Scientist: The target is single-stranded DNA-binding protein from Eubacterium, possibly just one domain of it: MLTNGVITHFEKLVGYRSKTYKAYFEKQDNSKNSKDGEKASHALFVAVPTLKELPFQNGDLIVIGKCSLKIDNTSEKAKSDSYRQLRNNCKVYTVSSVEPCLFGSKRMWHYELGCD

The starting minibinder is: SEAAARRRVRAPMYEAVAAALEPDPDNPGKPLISREEFLRRVREIEALAEELGLLSLPRQMERAYLEQVAASQ

The predicted pose of the binder on its target:
């Protein structure tokens, strides 16, 4: 499937442990609804090709590119400090929708993430 | 909605790119669709995208595809 780079995913439920994925992504600077009241789009769209289930969930974090910053879970202070460093030094997107597309031909299997 | 409109453009672009990258099982060494068929599909998708005010989307996706193909040579 089509890709245009990598993303770094931080999994919230396991202390923001991170992993890099090849992906196709689109920045969308105008994610606000129109006057129709309908939600227009997310700030970031991500498609991640896969042959297996992946642990993406709402509340997880996405950084475009390979991010070397890690969340330090050795104490609550270390976690809070490293989380703040991540958000201060990177453009961090939060996953707000997850759509697994694990049907049809395996070459078309992927996840779609809406991120804000 | 813009999200629905973008999906209407992305889905056929993904299908066309996948078919252009996948080997034809009946003709190994050739893609499932020819370069000419791929371009024909892209032109149809661009026509839809233009009606939806999204013409830059399929053009960005085609550019990403061409860069992916060049990197795999």
């Amino acid at each position: 499937m089509l890709t245009n780079g990598v993303i770094t995913h931080f999994e919230k439920l396991v202390g923001y442990r991170s992993k890099t994925y090849k992906a196709y992504f689109e920045k969308q600077d105008n994610s606000k609804n129109s006057k129709d009241g309908e939600k227009a789009s997310h700030a970031l769209f991500v498609a991640v090709p896969t042959l297996k289930e992946l642990p993406f969930q709402n509340g997880d974090l996405i950084v475009i590119g390979k991010c070397s910053l890690k969340i330090d879970n050795t104490s609550e202070k270390a976690k809070s400090d490293s989380y703040r460093q991540l958000r201060n030094n990177c453009k961090v997107y939060t996953v707000s929708s997850v759509e697994p597309c694990l049907f049809g031909s395996k070459r078309m299997w992927h996840y779609e993430l809406g991120c804000d | 909605s813009e999200a629905a409109a973008r999906r209407r453009v992305r889905a056929p672009m993904y299908e066309a790119v996948a078919a252009a990258l996948e080997p034809d099982p009946d003709n190994p060494g050739k893609p499932l669709i020819s370069r000419e068929e791929f371009l024909r599909r892209v032109r149809e998708i661009e026509a839809l995208a233009e009606e939806l005010g999204l013409l830059s989307l399929p053009r960005q996706m085609e550019r990403a595809y061409l860069e992916q193909v060049a990197a795999s040579q």

Every structure and every effect on binding here comes from computation, not from experiment.

Does the first mutant, with Q to A at position 60 and A to N at position 64, make a better or a worse binder?

Colleague: A worse one, by prediction, with no dependable placement on the target. In the parent, Q60 on helix 3 hydrogen-bonds to target Y24, which alanine's side chain cannot do. Binder A64 only grazes target L2, T3 and N4. Either substitution could be responsible.

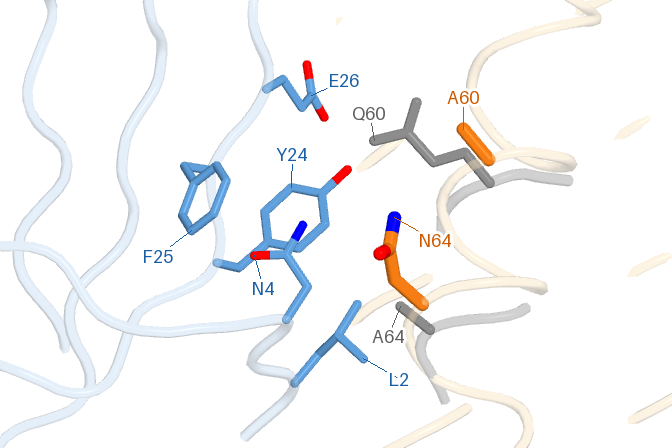
Q to A at 60 and A to N at 64, overlaid on the parent's pose, with old side chains gray, new ones orange and target residues, including N4 and Y24, blue. The close-ups each come from a single predicted structure, whose polar contacts are dashed; the discussion ignores those that don't recur across predictions.

Scientist: How would binding shift with E to V at position 2, Y to L at 14, L to E at 57 and A to R at 64?

Colleague: It would likely weaken, and the binding mode becomes uncertain. The parent's Y14, on helix 1, rests against target M1 and Y24, and leucine may fill that space poorly. But binder E2 also touches target A40, and positions 57 and 64 bring charges to the interface's edge, so blame is hard to assign.

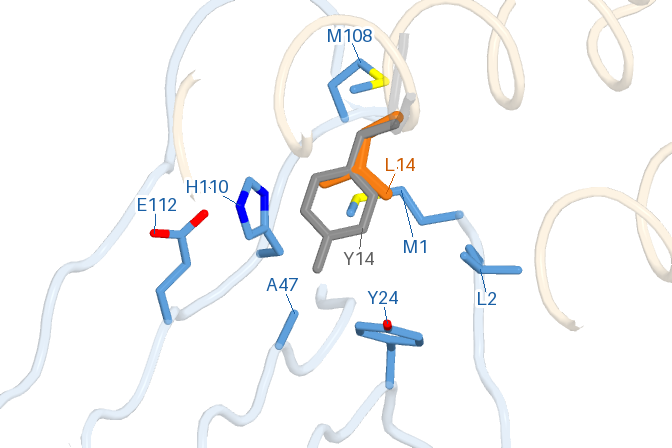
Y to L at 14, overlaid on the parent's pose near target M1, L2 and Y24.

Scientist: Is the binder improved by R to M at position 6, Y to I at 14, L to R at 32 and L to F at 57?

Colleague: It appears not; predicted binding worsens, and no clear arrangement emerges. Methionine cannot keep binder R6's salt bridge to target E26, and isoleucine removes the ring at 14. The two replaced leucines make only glancing contacts in the parent.

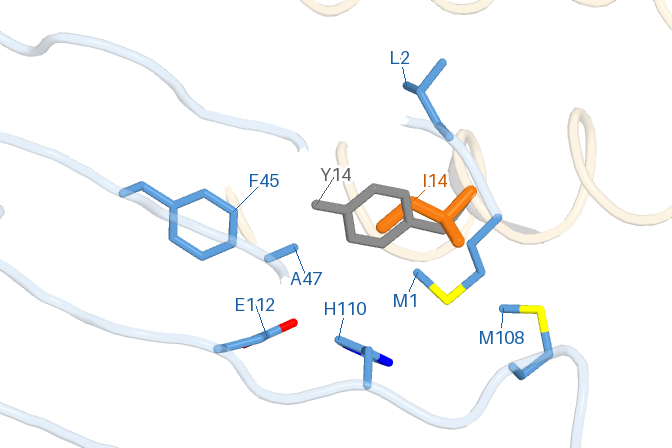
Y to I at 14, overlaid on the parent's pose near target M1, F45 and A47.

Scientist: Do Y to E at position 14 and A to L at 64 strengthen or weaken the complex?

Colleague: They are predicted to weaken it, leaving its geometry unresolved. Glutamate would put a charge against the largely nonpolar target M1 and Y24, which is plausibly costly. Leucine's added bulk at 64 may contribute too.

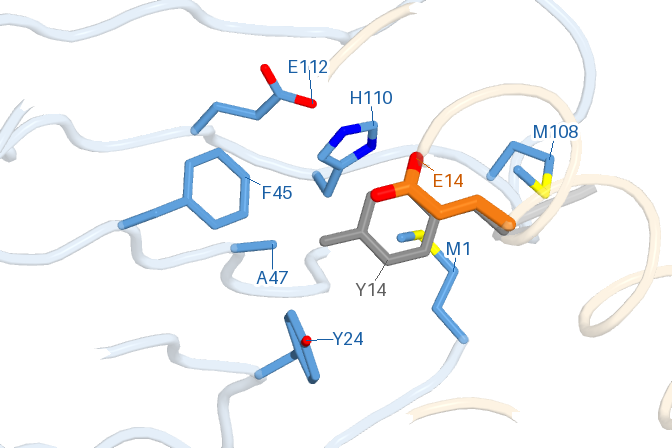
Y to E at 14, overlaid on the parent's pose near target M1, Y24 and F45.

Scientist: Is it a better or a worse binder with S to A at position 1, R to Q at 7, E to A at 15 and Y to R at 65?

Colleague: Worse in the prediction, which cannot place it reliably. Binder R7 pairs with target E99, and neutral glutamine gives up that salt bridge. That is my main suspect, since the other replaced residues just brush the target.

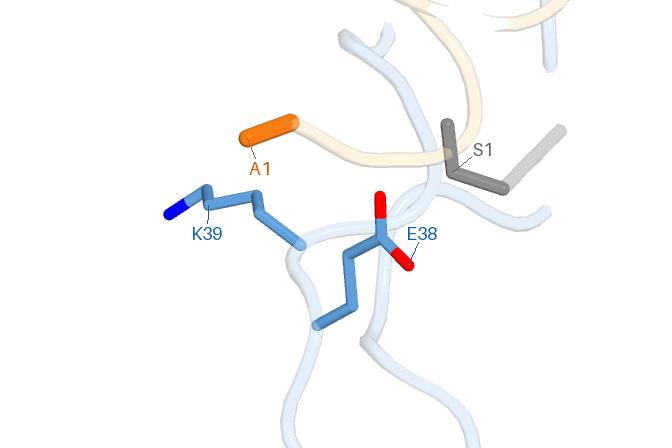
S to A at 1, overlaid on the parent's pose near target E38 and K39.

Scientist: What happens to binding with Y to F at position 14 and Q to S at 68?

Colleague: It would probably strengthen greatly, and this mutant becomes the parent. Where tyrosine meets target M1 and Y24, phenylalanine also reaches L2, F45 and A47. Shedding the hydroxyl may let the ring settle into this hydrophobic patch. Binder R6 and R10 gain hydrogen bonds to target Q28, and binder E2 touches target S41. Serine at 68 loses glutamine's hydrogen bond to the backbone of target T3. The contacts point to F14, though neither substitution is tested alone.

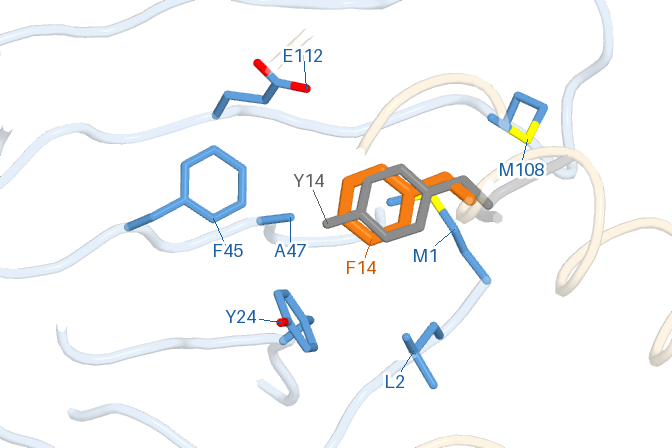
Y to F at 14, among target M1, L2, Y24, F45 and A47.

Scientist: Do R to Y at position 6 and G to A at 53 improve on that?

Colleague: It appears not; predicted binding falls sharply, with no trustworthy fit. The parent's R6 engages target E26 and Q28, and a rigid, neutral ring may suit that polar spot badly. Binder G53 has no lasting target contact, although replacing a loop glycine can strain a fold.

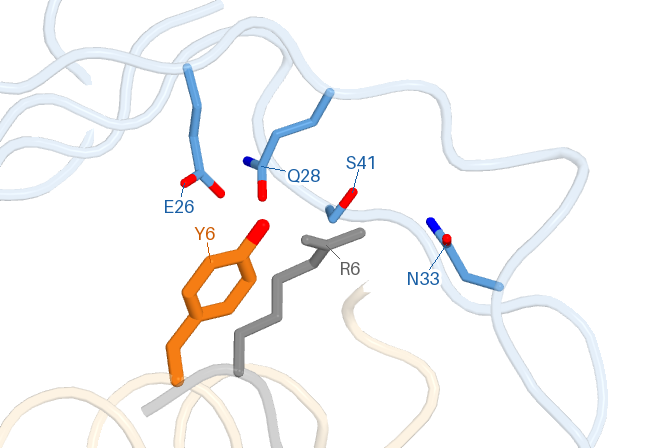
R to Y at 6, overlaid on the parent's pose near target E26, Q28 and S41.

Scientist: Is the complex stronger or weaker with E to S at position 2, R to E at 10, E to D at 15 and M to W at 61?

Colleague: Much weaker, as modelled, and its structure is uncertain. Binder R10 forms a salt bridge with target E26, hydrogen-bonds to Q28 and lies against F45, so glutamate probably turns attraction into repulsion. Tryptophan may also crowd target L2 and Y24, where binder M61 sits. The other substitutions disturb contacts with target S41 and M108.

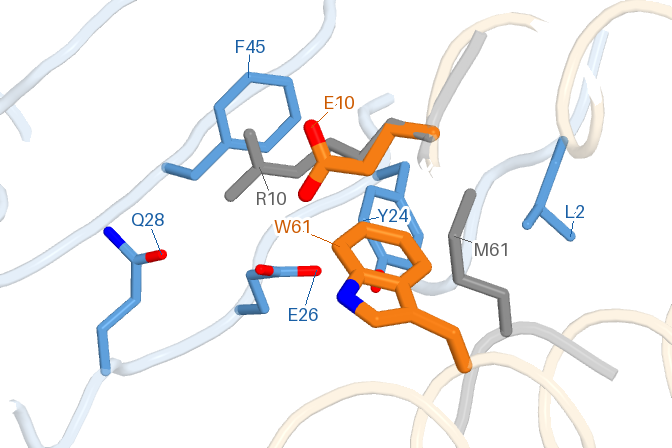
R to E at 10 and M to W at 61, overlaid on the parent's pose near target L2, Y24, E26 and F45.

Scientist: Would A to T at position 18 and L to A at 57 make a better or a worse binder?

Colleague: A far worse one is predicted, without a convincing docked position. Binder A18 sits against target R107, where branched threonine may be too large, and it favors helices less. Binder L57 only skims target Y24 and E26, so its contacts explain little.

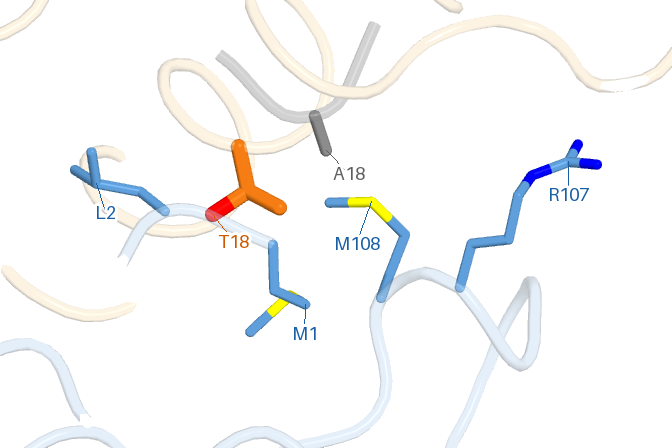
A to T at 18, near target M1, R107 and M108.

Scientist: How would binding respond to V to D at position 17, E to Q at 22, L to Y at 57 and A to V at 64?

Colleague: It would likely weaken a great deal, and the placement is in doubt. Binder V17 leans on target L2, a poor partner for charged aspartate. Glutamine at loop position 22 also removes a negative charge beside target R107. The bulkier residues at 57 and 64 further cloud the cause.

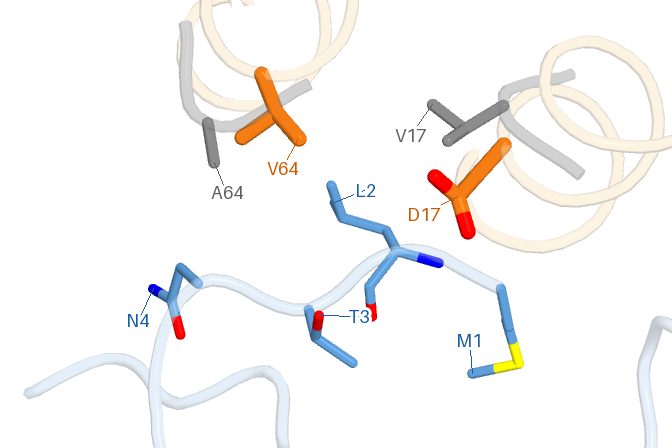
V to D at 17 and A to V at 64, overlaid on the parent's pose near target L2, T3 and N4.

Scientist: Is the binder improved by E to Q at position 15 and V to Y at 17?

Colleague: It appears not; computed binding is far worse. Yet the new residues keep the old contacts, 15 with target M108 and 17 with target L2. Binder A64 and Y65 gain contact with target N4 and L2, while binder Q60 loses its hydrogen bond to target Y24. The larger ring may nudge helix 3, but the contacts hardly explain so big a drop.

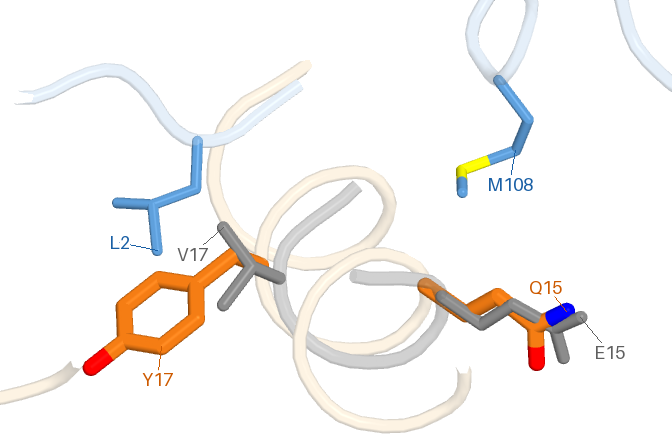
E to Q at 15 and V to Y at 17, with target M108 and L2.

Scientist: Do V to F at position 17, N to D at 27, G to D at 29 and L to P at 32 strengthen or weaken the complex?

Colleague: They weaken it, in the prediction. Phenylalanine still meets target L2, and the substituted loop residues make no persistent target contact. Binder E22 trades its packing against target R107 for backbone hydrogen bonds involving target M1 and R107, and binder P25 reaches target K106. But binder Q60 again loses its bond to target Y24, hinting that a ring at 17 unsettles helix 3.

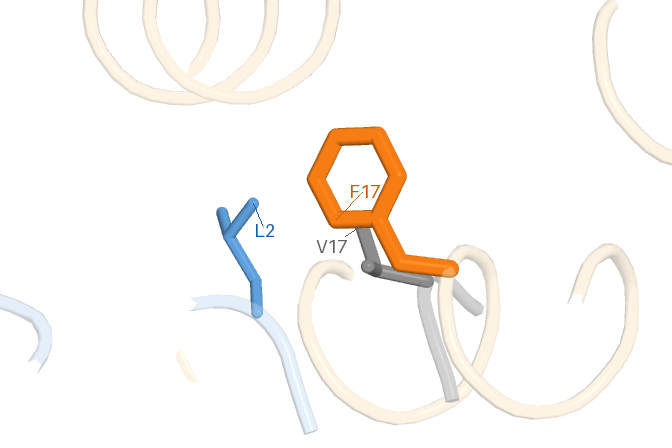
V to F at 17, beside target L2.

Scientist: Is the binder better or worse with R to F at position 6 and E to A at 22?

Colleague: Far worse, by prediction, and it finds no reliable seat. Phenylalanine cannot reproduce arginine's polar bonds to target E26 and Q28, while alanine removes most of the side chain that meets target R107. Both losses could matter.

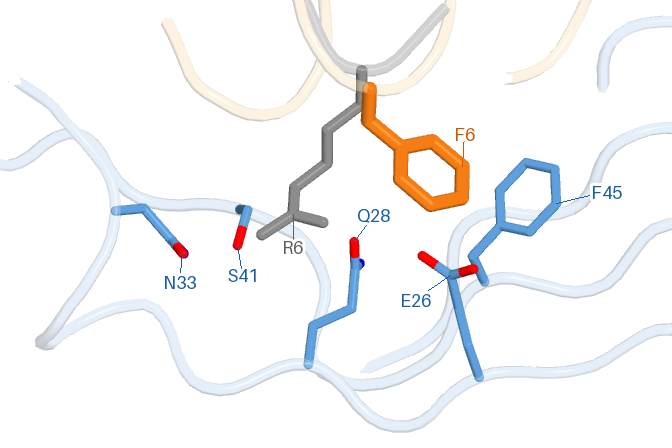
R to F at 6, overlaid on the parent's pose near target E26, Q28 and F45.

Scientist: How would binding shift with R to M at position 10 and A to W at 18?

Colleague: It would probably weaken severely, with the binding mode left unclear. Methionine might still cover target F45, but cannot replace arginine's bonds to E26 and Q28. Tryptophan, meanwhile, may not fit where alanine meets target R107.

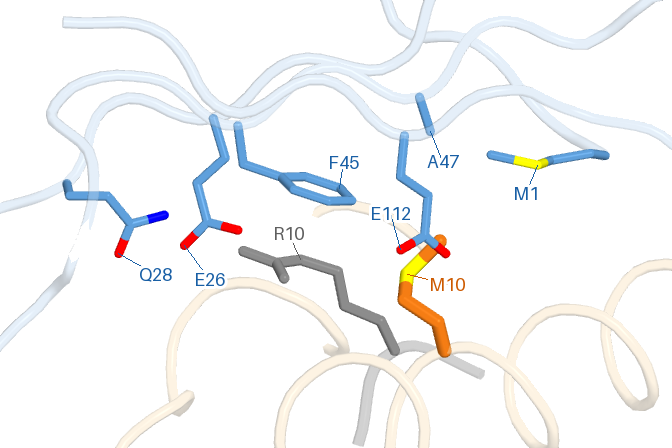
R to M at 10, near target E26, Q28 and F45.

Scientist: Are R to Y at position 10 and V to W at 17 an improvement?

Colleague: It appears not; predicted binding is much worse, and no arrangement is convincing. Tyrosine gives up the salt bridge to target E26, and tryptophan puts a very large ring against target L2. Either could account for it.

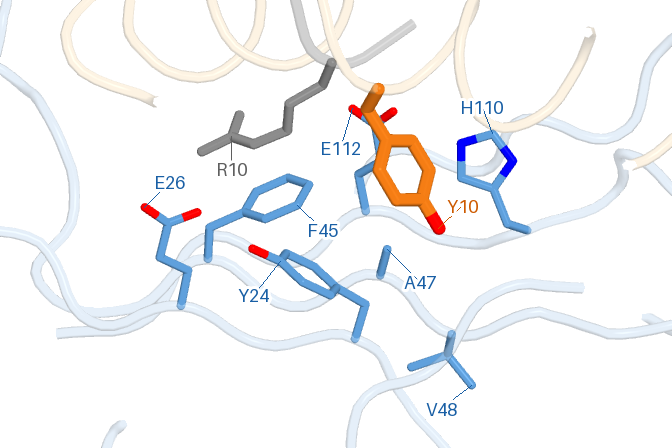
R to Y at 10, near target Y24, E26 and F45.

Scientist: Do E to R at position 2, G to N at 29, K to A at 30 and E to A at 67 strengthen or weaken the complex?

Colleague: They are predicted to strengthen it, so this mutant is the new parent. Position 2 goes from resting on target S41 to lightly touching E38 and S41, and the others stay out of regular contact. Binder R6 exchanges its salt bridge to target E26 for a hydrogen bond to S41. Binder E22 gains a hydrogen bond to target M1's backbone, and its own backbone bonds to target R107. A positive charge near target E38 might help, but no single substitution can be credited.

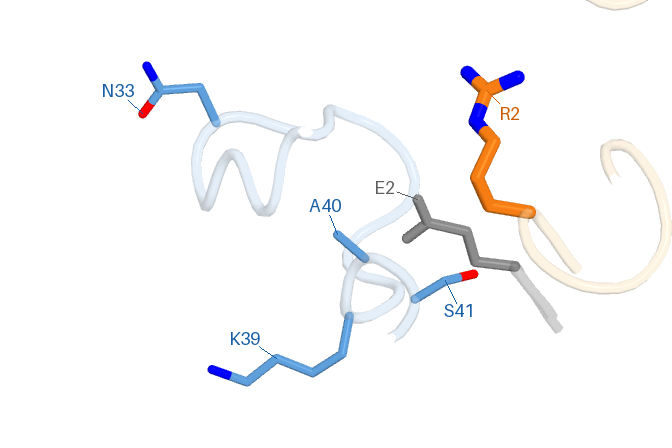
E to R at 2, near target K39, A40 and S41.

Scientist: Do R to Q at position 6 and E to W at 15 give a better or a worse binder?

Colleague: Neither; predicted binding stays comparable, and the parent is kept. Arginine at 6 touches target Q28 and hydrogen-bonds to S41, whereas glutamine hydrogen-bonds to Q28. Tryptophan at 15 keeps target M108 and adds S105, and binder F14 now reaches M108 too. Position 6 may need polar reach more than charge, although a gain and a loss could be cancelling.

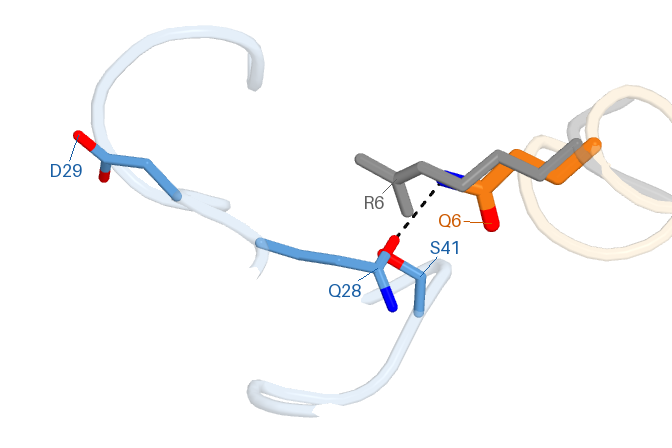
R to Q at 6, near target Q28, D29 and S41.

Scientist: What would binding do with R to V at position 2, F to V at 14, E to D at 15 and V to L at 17?

Colleague: It would likely weaken drastically, with no dependable placement. Valine is probably too small to span the target patch that binder F14 covers, from M1 and L2 to Y24, F45 and A47. The substitutions facing target M108 and L2 could add to the loss, while binder R2 has little contact to lose.

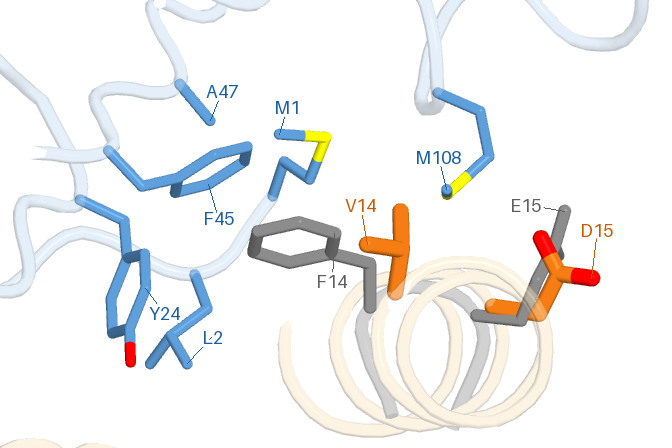
F to V at 14 and E to D at 15, overlaid on the parent's pose near target Y24, F45 and M108.

Scientist: Is the binder improved by A to S at position 3, R to S at 6, R to H at 10 and V to Y at 17?

Colleague: It appears not; predicted binding is far worse, and the binder shifts on the target. Serine at 3 meets target A40, but serine at 6 loses Q28 and S41. Histidine keeps target F45, with only a hydrogen bond to E26 in place of the salt bridge. Tyrosine at 17 touches target M1 as well as L2. Binder E22 loses its packing against target R107, and binder Q60 and M61 let go of target Y24. New contacts from binder L57 to target Y24 and binder Q60 to target N4 apparently do not compensate.

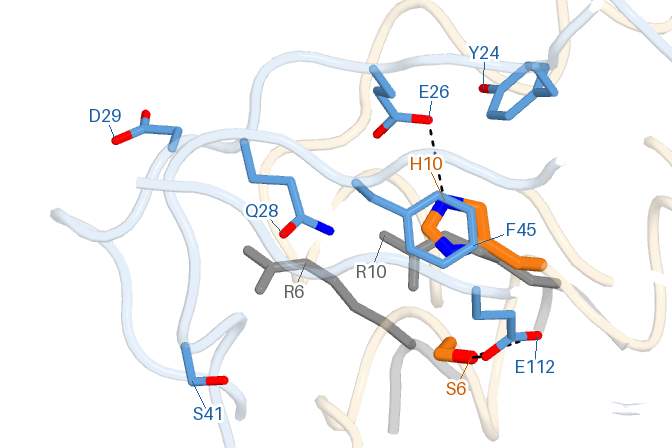
R to H at 10 and R to S at 6, near target E26, Q28, S41 and F45.

Scientist: Which design comes out best overall?

Colleague: The current parent, which has a confidently modelled interface and is predicted to bind far better than the start. It carries Y to F at 14 and Q to S at 68, plus E to R at 2, G to N at 29, K to A at 30 and E to A at 67: SRAAARRRVRAPMFEAVAAALEPDPDNPNAPLISREEFLRRVREIEALAEELGLLSLPRQMERAYLASVAASQ

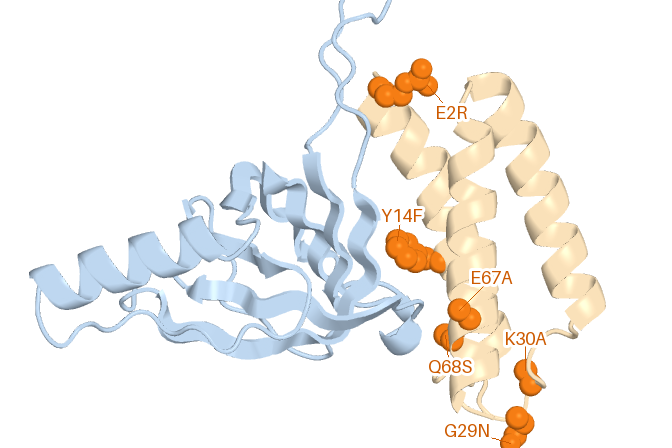
The final complex, with the target pale blue, the binder pale orange and side chains that differ from the start as orange spheres.

Scientist: So what does this target want from a binder?

Colleague: The predictions favor phenylalanine at binder position 14, on the hydrophobic patch of target M1, L2, Y24, F45 and A47. Beside it they favor compact residues, V17 against target L2 and A18 against target R107. They also favor arginine at 10 for target E26, Q28 and F45, arginine at 7 for target E99 and E112, and a long polar side chain at 6 for target Q28 and S41. Binder E22, D24 and P25 gather around target R107, while binder Q60 and M61 hold target Y24.

They disfavor aliphatic or charged residues at 14, rings at 6, 17 and 18, and losing the positive charge at 10. Since every mutant combines substitutions, each preference remains an inference.